# Reshaping a nanobody against a cyanobacterial FAD-binding protein

The target was an FAD-binding FR-type domain-containing protein from Cyanophyceae, possibly a single domain of it, and the binder was a 117-residue nanobody.

Target sequence: MQSLDVLRRSPTADYVATVLHSVSLTPTIKAIRLRLDRDDFRFLPGQSVWPKFEQDGRKFSKIYSIASSPSSCPEIELCVSRVGWSSATLQDLAIGQSLPLRGPYGLMTLSELPQRPRLYIAEGSGIAPLKSQIDWLYECGYQYPIWLVQANPETPVHLPYQQHWQRLQQTWGNFHYREAIAQCPETVLARLRLDLATFDIVICAVGERSDQLQETILSLGAKLDQLRSEKFIAF

Starting nanobody: QVQLQESGGGLVQPGGSLRLSCAASGSLSRFARLGWYRQAPGKQRELVAAIFALGGTNYADSVKGRFTISRDNAKNTVYLQMNSLKPEDTAVYYCTAITKWYQGEYWGQGTQVTVSS

This is the structural model for those sequences.
Amino acid sequence: MQSLDVLRRSPTADYVATVLHSVSLTPTIKAIRLRLDRDDFRFLPGQSVWPKFEQDGRKFSKIYSIASSPSSCPEIELCVSRVGWSSATLQDLAIGQSLPLRGPYGLMTLSELPQRPRLYIAEGSGIAPLKSQIDWLYECGYQYPIWLVQANPETPVHLPYQQHWQRLQQTWGNFHYREAIAQCPETVLARLRLDLATFDIVICAVGERSDQLQETILSLGAKLDQLRSEKFIAF
Amino acid sequence: QVQLQESGGGLVQPGGSLRLSCAASGSLSRFARLGWYRQAPGKQRELVAAIFALGGTNYADSVKGRFTISRDNAKNTVYLQMNSLKPEDTAVYYCTAITKWYQGEYWGQGTQVTVSS
């Protein structure tokens, strides 16, 4: 790999973000595109920011993973499930409104171009850090196989970013997208019959589901050192 | 709105060379992928070459070693250098782009390349 930009993260710092675009991905999940007030923000794919909130004089922050590639800085996208006050506040921001945030944060990242097949498993807005990695890999021209399994044990008709994944699958011959709707992702994985021992595997799912998915991946032939997982906490 | 304008096509003898150009209506930094497809009469469009935002390239097997994709960010232009041309390279060549926010795939109008003695 030559002439590609070296991935860089900027020091953690405070920024003011302005909403450029907000669109529903599902009945409960929105994509929110923000522009940061300075051009020096850099992050590694998979990292997050901490929007700052104030309610009744009480200041606090919550963590939200960046769903866009670092190449789009100083614009970033958040993928936000509506589950509590902070996520509702984010979803309800109008175009042109601003909020303070701090970042980048996070350790489940790509710091270099991987040279192995990759399996991504995501649930809900846990897709965000994985989309950041996948979009960055696309922009690198990455040629190893990539599989994405997006799961929802409930029966929603839509998963986040479905059209995006379909377009990538049509235009990127090594990218494969599968859905696990109203079924265990374990069933989908078993049907794929992938040689998992050759893969880097990334899981971003809620709580104990992440642990269960890890156990399944190991039972299907993966080794522990192939796994990276982050337990996604909804806000 | 993305606009793409190809130029540089024409008639060339086998073994010859052509350089295609594609001018984009704005900065190339807005694109995740730029590329060239071709379509011969009665055949499906096929990818010829792609250049990605972070510098990676991909080529169809039939053109590897003969064609080179490149870009000039200052001129907002993508090039396809086509060497050692064969009659089988005869086709309409289309410039294509996919934006970083993945809102769509954009196409130029095409330029004819004819390789004939």

Nothing was measured: the complexes were modelled, and effects on binding were estimated from their computed interfaces. Numbering is sequential along each chain and follows no antibody scheme.

All three loops of the starting design touched target Y138. In CDR1, A32 and R33 leaned against it. In CDR2, F52 covered target Y138 through G141, L54 reached target W136 and C140, and both A53 and L54 hydrogen-bonded backbone to backbone with target E139. In CDR3, I98 met target T171, K100 met target S71, W101 lay among target R33, S68, S72 and E75 through E77, and Y102 sat against target D135, Y138 and H164.

Each mutant was built on the best design so far, called the template.

## L54→S + Y102→R

This pair was predicted to be severely damaging, and the mutant could not be placed reliably on the target. Serine removed a hydrophobic side chain from beside target W136, while arginine brought a positive charge to a site near target R167. Either could have been responsible.

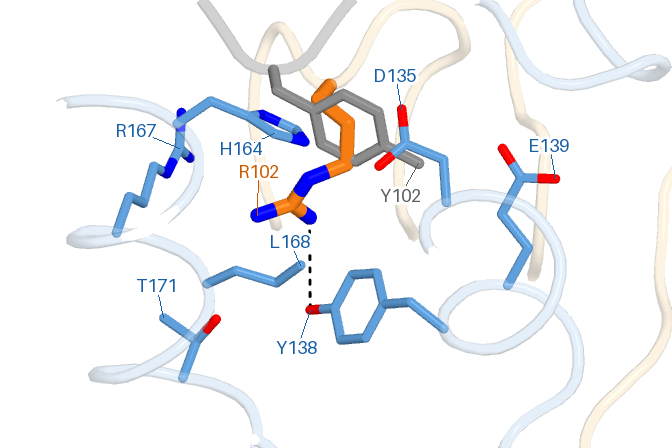
Y102→R, with the old side chain in gray, the new one in orange, and target residues including D135, Y138 and R167 in blue. In every panel, a dashed line is a polar contact in that particular model; only those that persist from model to model count as bonds in the text.

## Y102→I

With Y102→I, predicted binding was much stronger, and the mutant became the template. Isoleucine gave up tyrosine's contact with target D135 and its hydrogen bond to E139. It kept target Y138, H164 and the backbone hydrogen bond to R167, and added packing against R167 and L168. A compact, branched hydrophobe apparently suited this spot between helices better than a long ring with a polar tip.

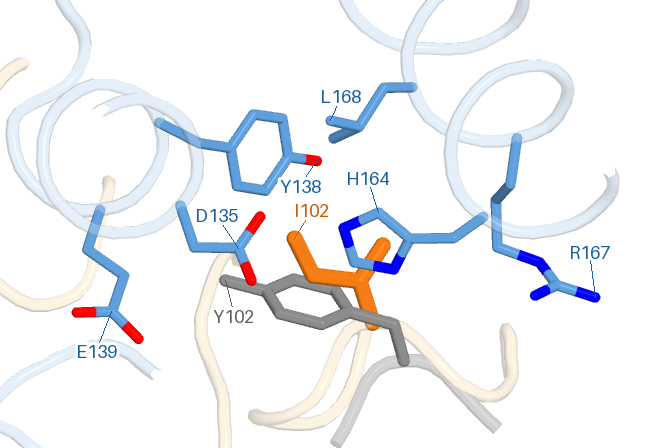
Y102→I among target D135, Y138, E139, H164, R167 and L168.

## L54→Y + I98→Y

Introducing both tyrosines was predicted to be very harmful. In the template, L54 nestled against target V6, W136, E139 and C140, and I98 rested on target T171. The rings may have been too bulky, but no dependable binding arrangement emerged to show it.

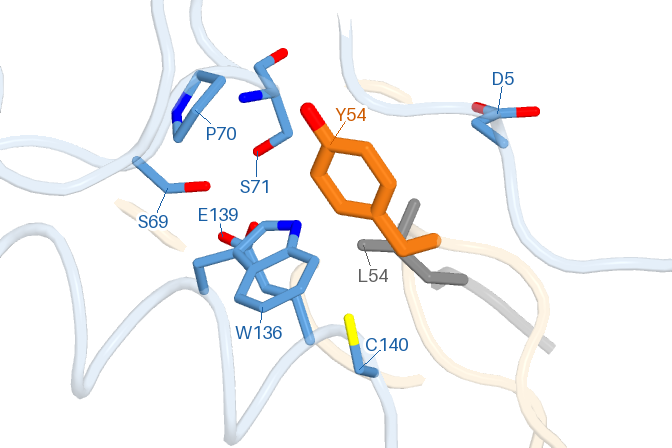
L54→Y with target residues including S71, W136, E139 and C140.

## Q103→W

Q103→W made predicted binding far weaker. Tryptophan retained glutamine's backbone hydrogen bond to target R167 and spread across R167, L168 and T171. Next door, however, binder I102 lost target Y138 and H164 and its own bond to R167. The new packing probably cost a more valuable fit.

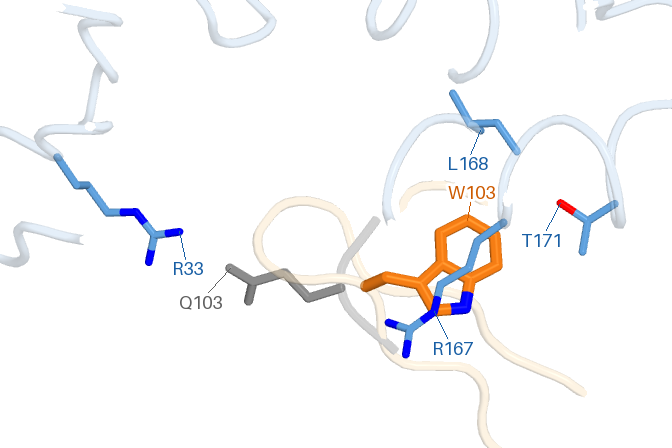
Q103→W beside target R167, L168 and T171.

## F52→Y + E105→F

Together, these swaps were predicted to be advantageous, and both entered the template. Y52 covered target Y138 through G141 as phenylalanine had, while F105 settled against target T171, which glutamate had only grazed. Binder W101 lost target I76, and I102 stopped packing against target R167. A ring meeting threonine's methyl group could explain the gain, but neither swap was tested alone.

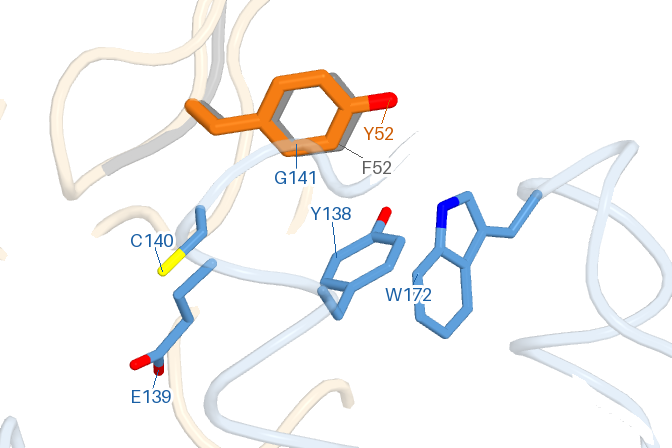
F52→Y with target Y138, E139, C140, G141 and W172.

## L54→I + N58→P

Predicted binding was much weaker with this combination, and the nanobody shifted on the target. I54 still reached target W136, E139 and C140, touched V6, and kept the backbone bond to E139. P58 lost asparagine's faint contact with target Q143. These small differences explain little, though proline's constrained backbone or isoleucine's branching may have strained CDR2.

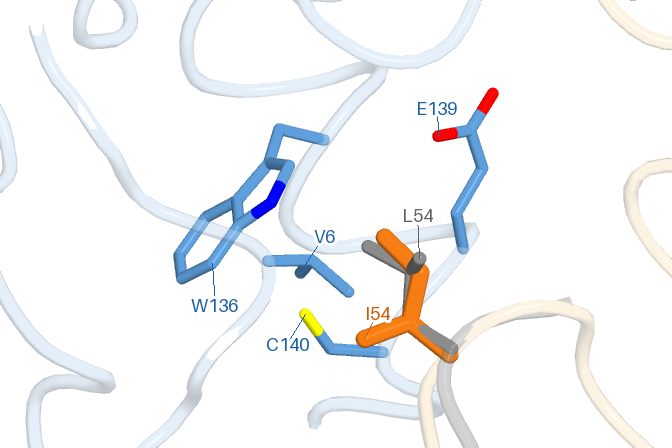
L54→I among target V6, W136, E139 and C140.

## I98→T

I98→T was predicted to be tolerated, with essentially no change, and was not carried forward. Threonine traded isoleucine's contact with target T171 for packing and a hydrogen bond with target Y138. The exchange seems to have been roughly even.

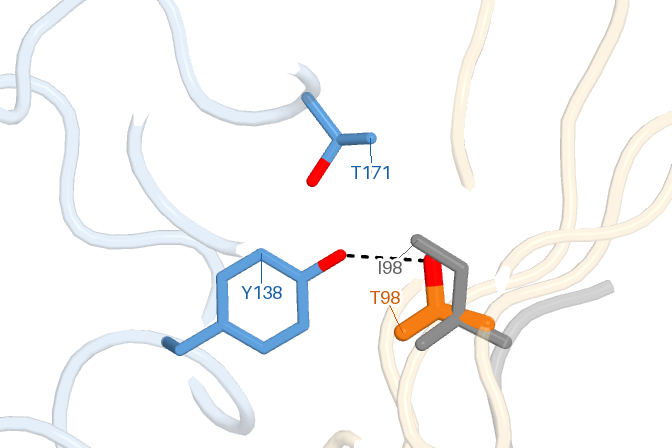
I98→T with target Y138 and T171.

## Y52→S

Shrinking Y52 to serine was predicted to be highly damaging. Where the ring had spanned target Y138 through G141, serine merely brushed E139. The nanobody moved: its A32 and R33 slid from target Y138 to E139, and R33 lost a hydrogen bond to the backbone of target T171. Binder W101 regained target I76, without making up the loss. The broad ring likely helped seat CDR1 as well as its own loop.

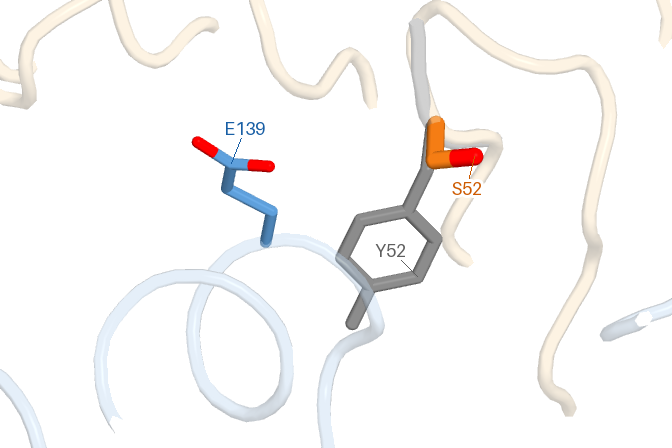
Y52→S near target E139, with the old binder overlaid on the new pose.

## R33→V

The binder swap R33→V was predicted to be very harmful and left no trustworthy placement. Arginine had lain against target Y138 while hydrogen-bonding to the backbone of T171. Valine is short and has no side-chain donor, so it presumably could not bridge them.

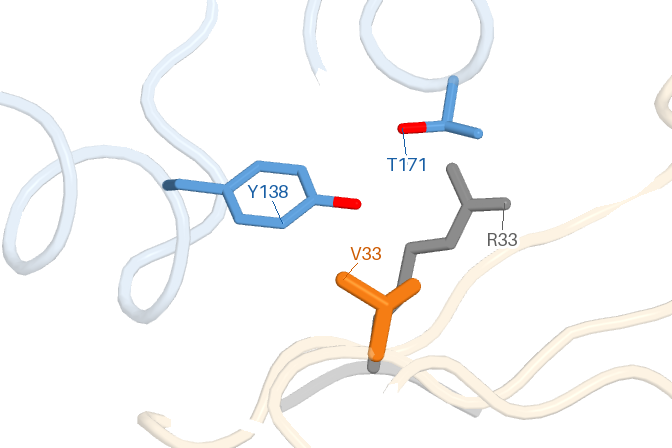
Binder R33→V with target Y138 and T171.

## I98→Y

On its own, I98→Y sharply weakened predicted binding. Tyrosine left target T171 for Y138, R167 and L168, and binder Q103 gained packing and a hydrogen bond with target H164. Meanwhile, I102 lost target Y138, H164 and its backbone bond to R167. Since the smaller threonine was tolerated here, the ring probably crowded I102 out of position.

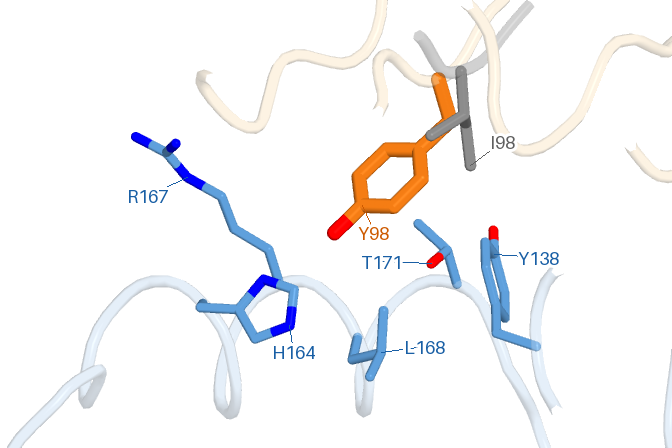
I98→Y among target Y138, H164, R167, L168 and T171.

## R33→K + K100→L

This double swap was predicted to be strongly damaging. K33 reproduced arginine's contacts with target Y138 and T171. K100 had only skimmed target S71 and E139 in this template, whereas leucine pressed against D135, Y138, E139 and H164. Binder Q103 gained packing on target R167, but I102 again lost Y138, H164 and its backbone bond. Competition from leucine is a plausible cause, although the swaps were not separated.

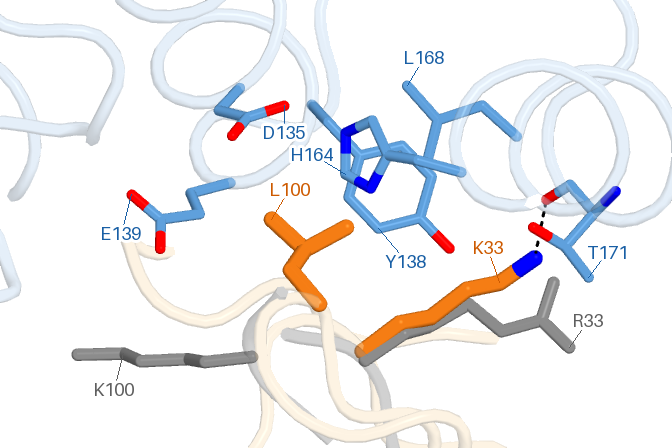
R33→K + K100→L near target D135, Y138, H164 and T171, with the old binder overlaid on the new pose.

## R33→P + G56→R

Predicted binding fell steeply with this pair, and the nanobody's position became uncertain. Proline could not offer arginine's reach to target Y138 and T171. The other swap put a large, charged group where glycine had scarcely met target C140. Either might also have distorted its loop.

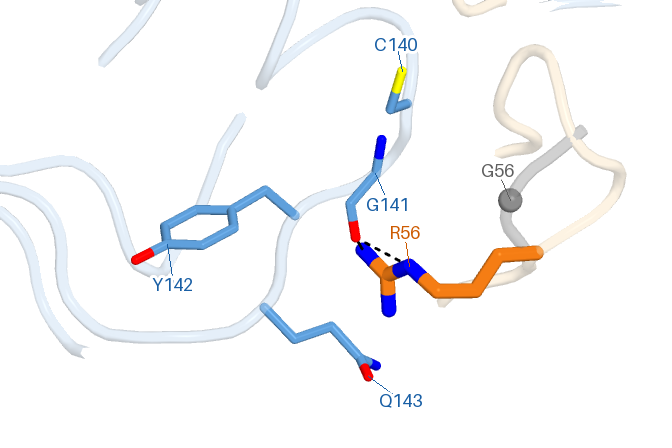
G56→R with target C140, G141, Y142 and Q143.

## Y52→Q + I102→F

These swaps were predicted to be very harmful together. Q52 kept target E139 through G141 but replaced packing on Y138 with a hydrogen bond to its backbone. F102 retained isoleucine's contacts and added target D135, as the original tyrosine had. The contacts alone do not explain the drop, though earlier single swaps suggested a ring was useful at binder position 52 and less suitable at 102.

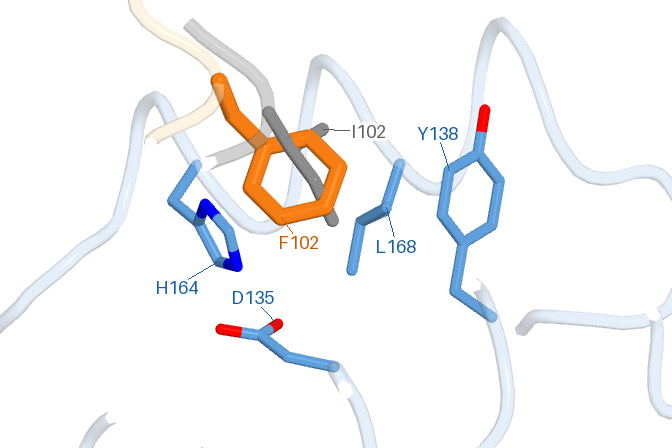
I102→F among target D135, Y138, H164 and L168.

## G55→R

G55→R gave weaker predicted binding. A glancing contact with target E139 was replaced by equally light ones with target Q2 and S3. Arginine found little to hold, and the loop may have missed glycine's backbone freedom.

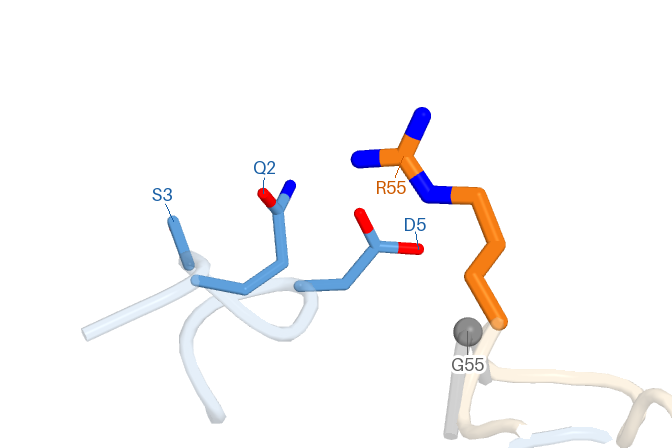
G55→R near target Q2, S3 and D5.

## A53→S + G56→S

The two serines were predicted to be harmful. S53 lost alanine's backbone hydrogen bond and most of its contact with target E139. S56 gained a hydrogen bond to the backbone of target C140, and binder I98 picked up target Y138. Those additions apparently did not compensate, though the blame cannot be assigned to one swap.

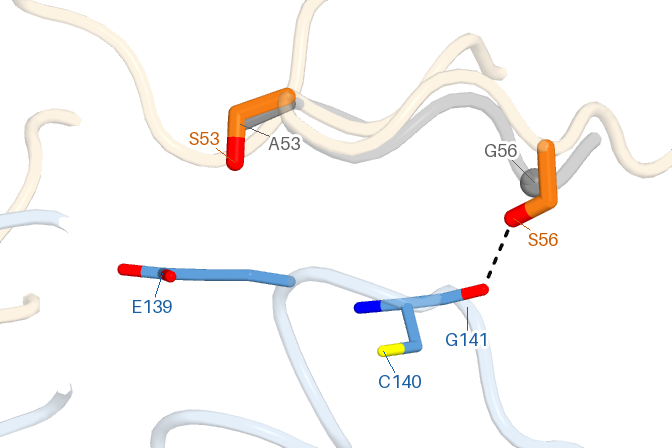
A53→S + G56→S beside target E139, C140 and G141.

## A53→L

A53→L was predicted to be helpful and was kept. Leucine preserved alanine's packing and backbone bond with target E139, while binder K100 regained its packing against target S71. The larger side chain may have covered the surface more fully, but its list of partners was unchanged.

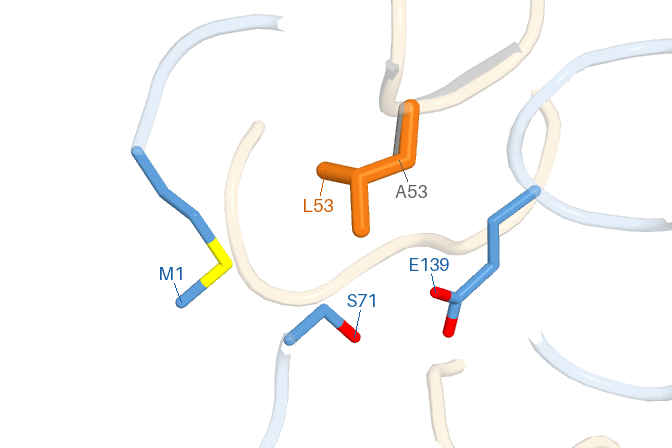
A53→L with target M1, S71 and E139.

## The resulting design

The best design carried F52→Y + A53→L + Y102→I + E105→F. Its predicted binding was far stronger than that of the start, and its interface was modelled with confidence.

Final nanobody: QVQLQESGGGLVQPGGSLRLSCAASGSLSRFARLGWYRQAPGKQRELVAAIYLLGGTNYADSVKGRFTISRDNAKNTVYLQMNSLKPEDTAVYYCTAITKWIQGFYWGQGTQVTVSS

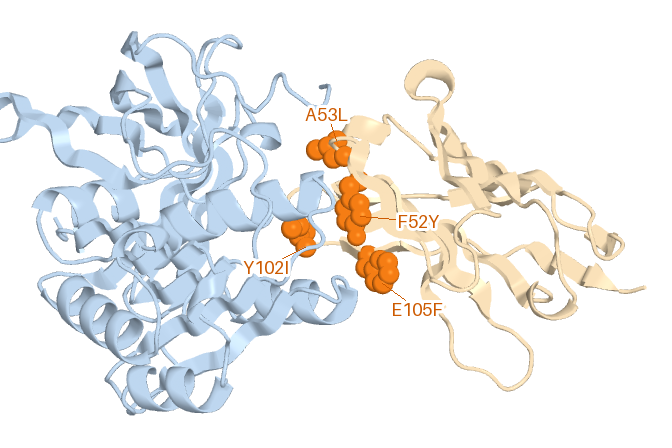
The final complex, with the target in pale blue, the binder in pale orange, and side chains that differ from the start as orange spheres.

## What this target wants

The predictions favored a binder gathered around target Y138. The clearest gain came from a branched hydrophobe, isoleucine, at binder position 102, fitted against target Y138, H164 and L168. Position 52 did best with an aromatic ring across target Y138 through G141, and position 33 with arginine, a long donor linking target Y138 to the backbone of T171.

In CDR2, the favored design had leucines at 53 and 54, both bonded through their backbones to target E139, followed by glycines at 55 and 56. In CDR3, position 98 accepted isoleucine or threonine, and phenylalanine at 105 met target T171, though it was tested only alongside Y52. Binder K100 and W101 held the patch around target S71 and S72, but W101 was never varied.

Above all, the predictions argued against short side chains at binder positions 33 and 52, and against large hydrophobes at 98, 100 or 103. Mutants that gained packing through such bulk also dislodged I102, and their predicted binding was much weaker despite the new contacts.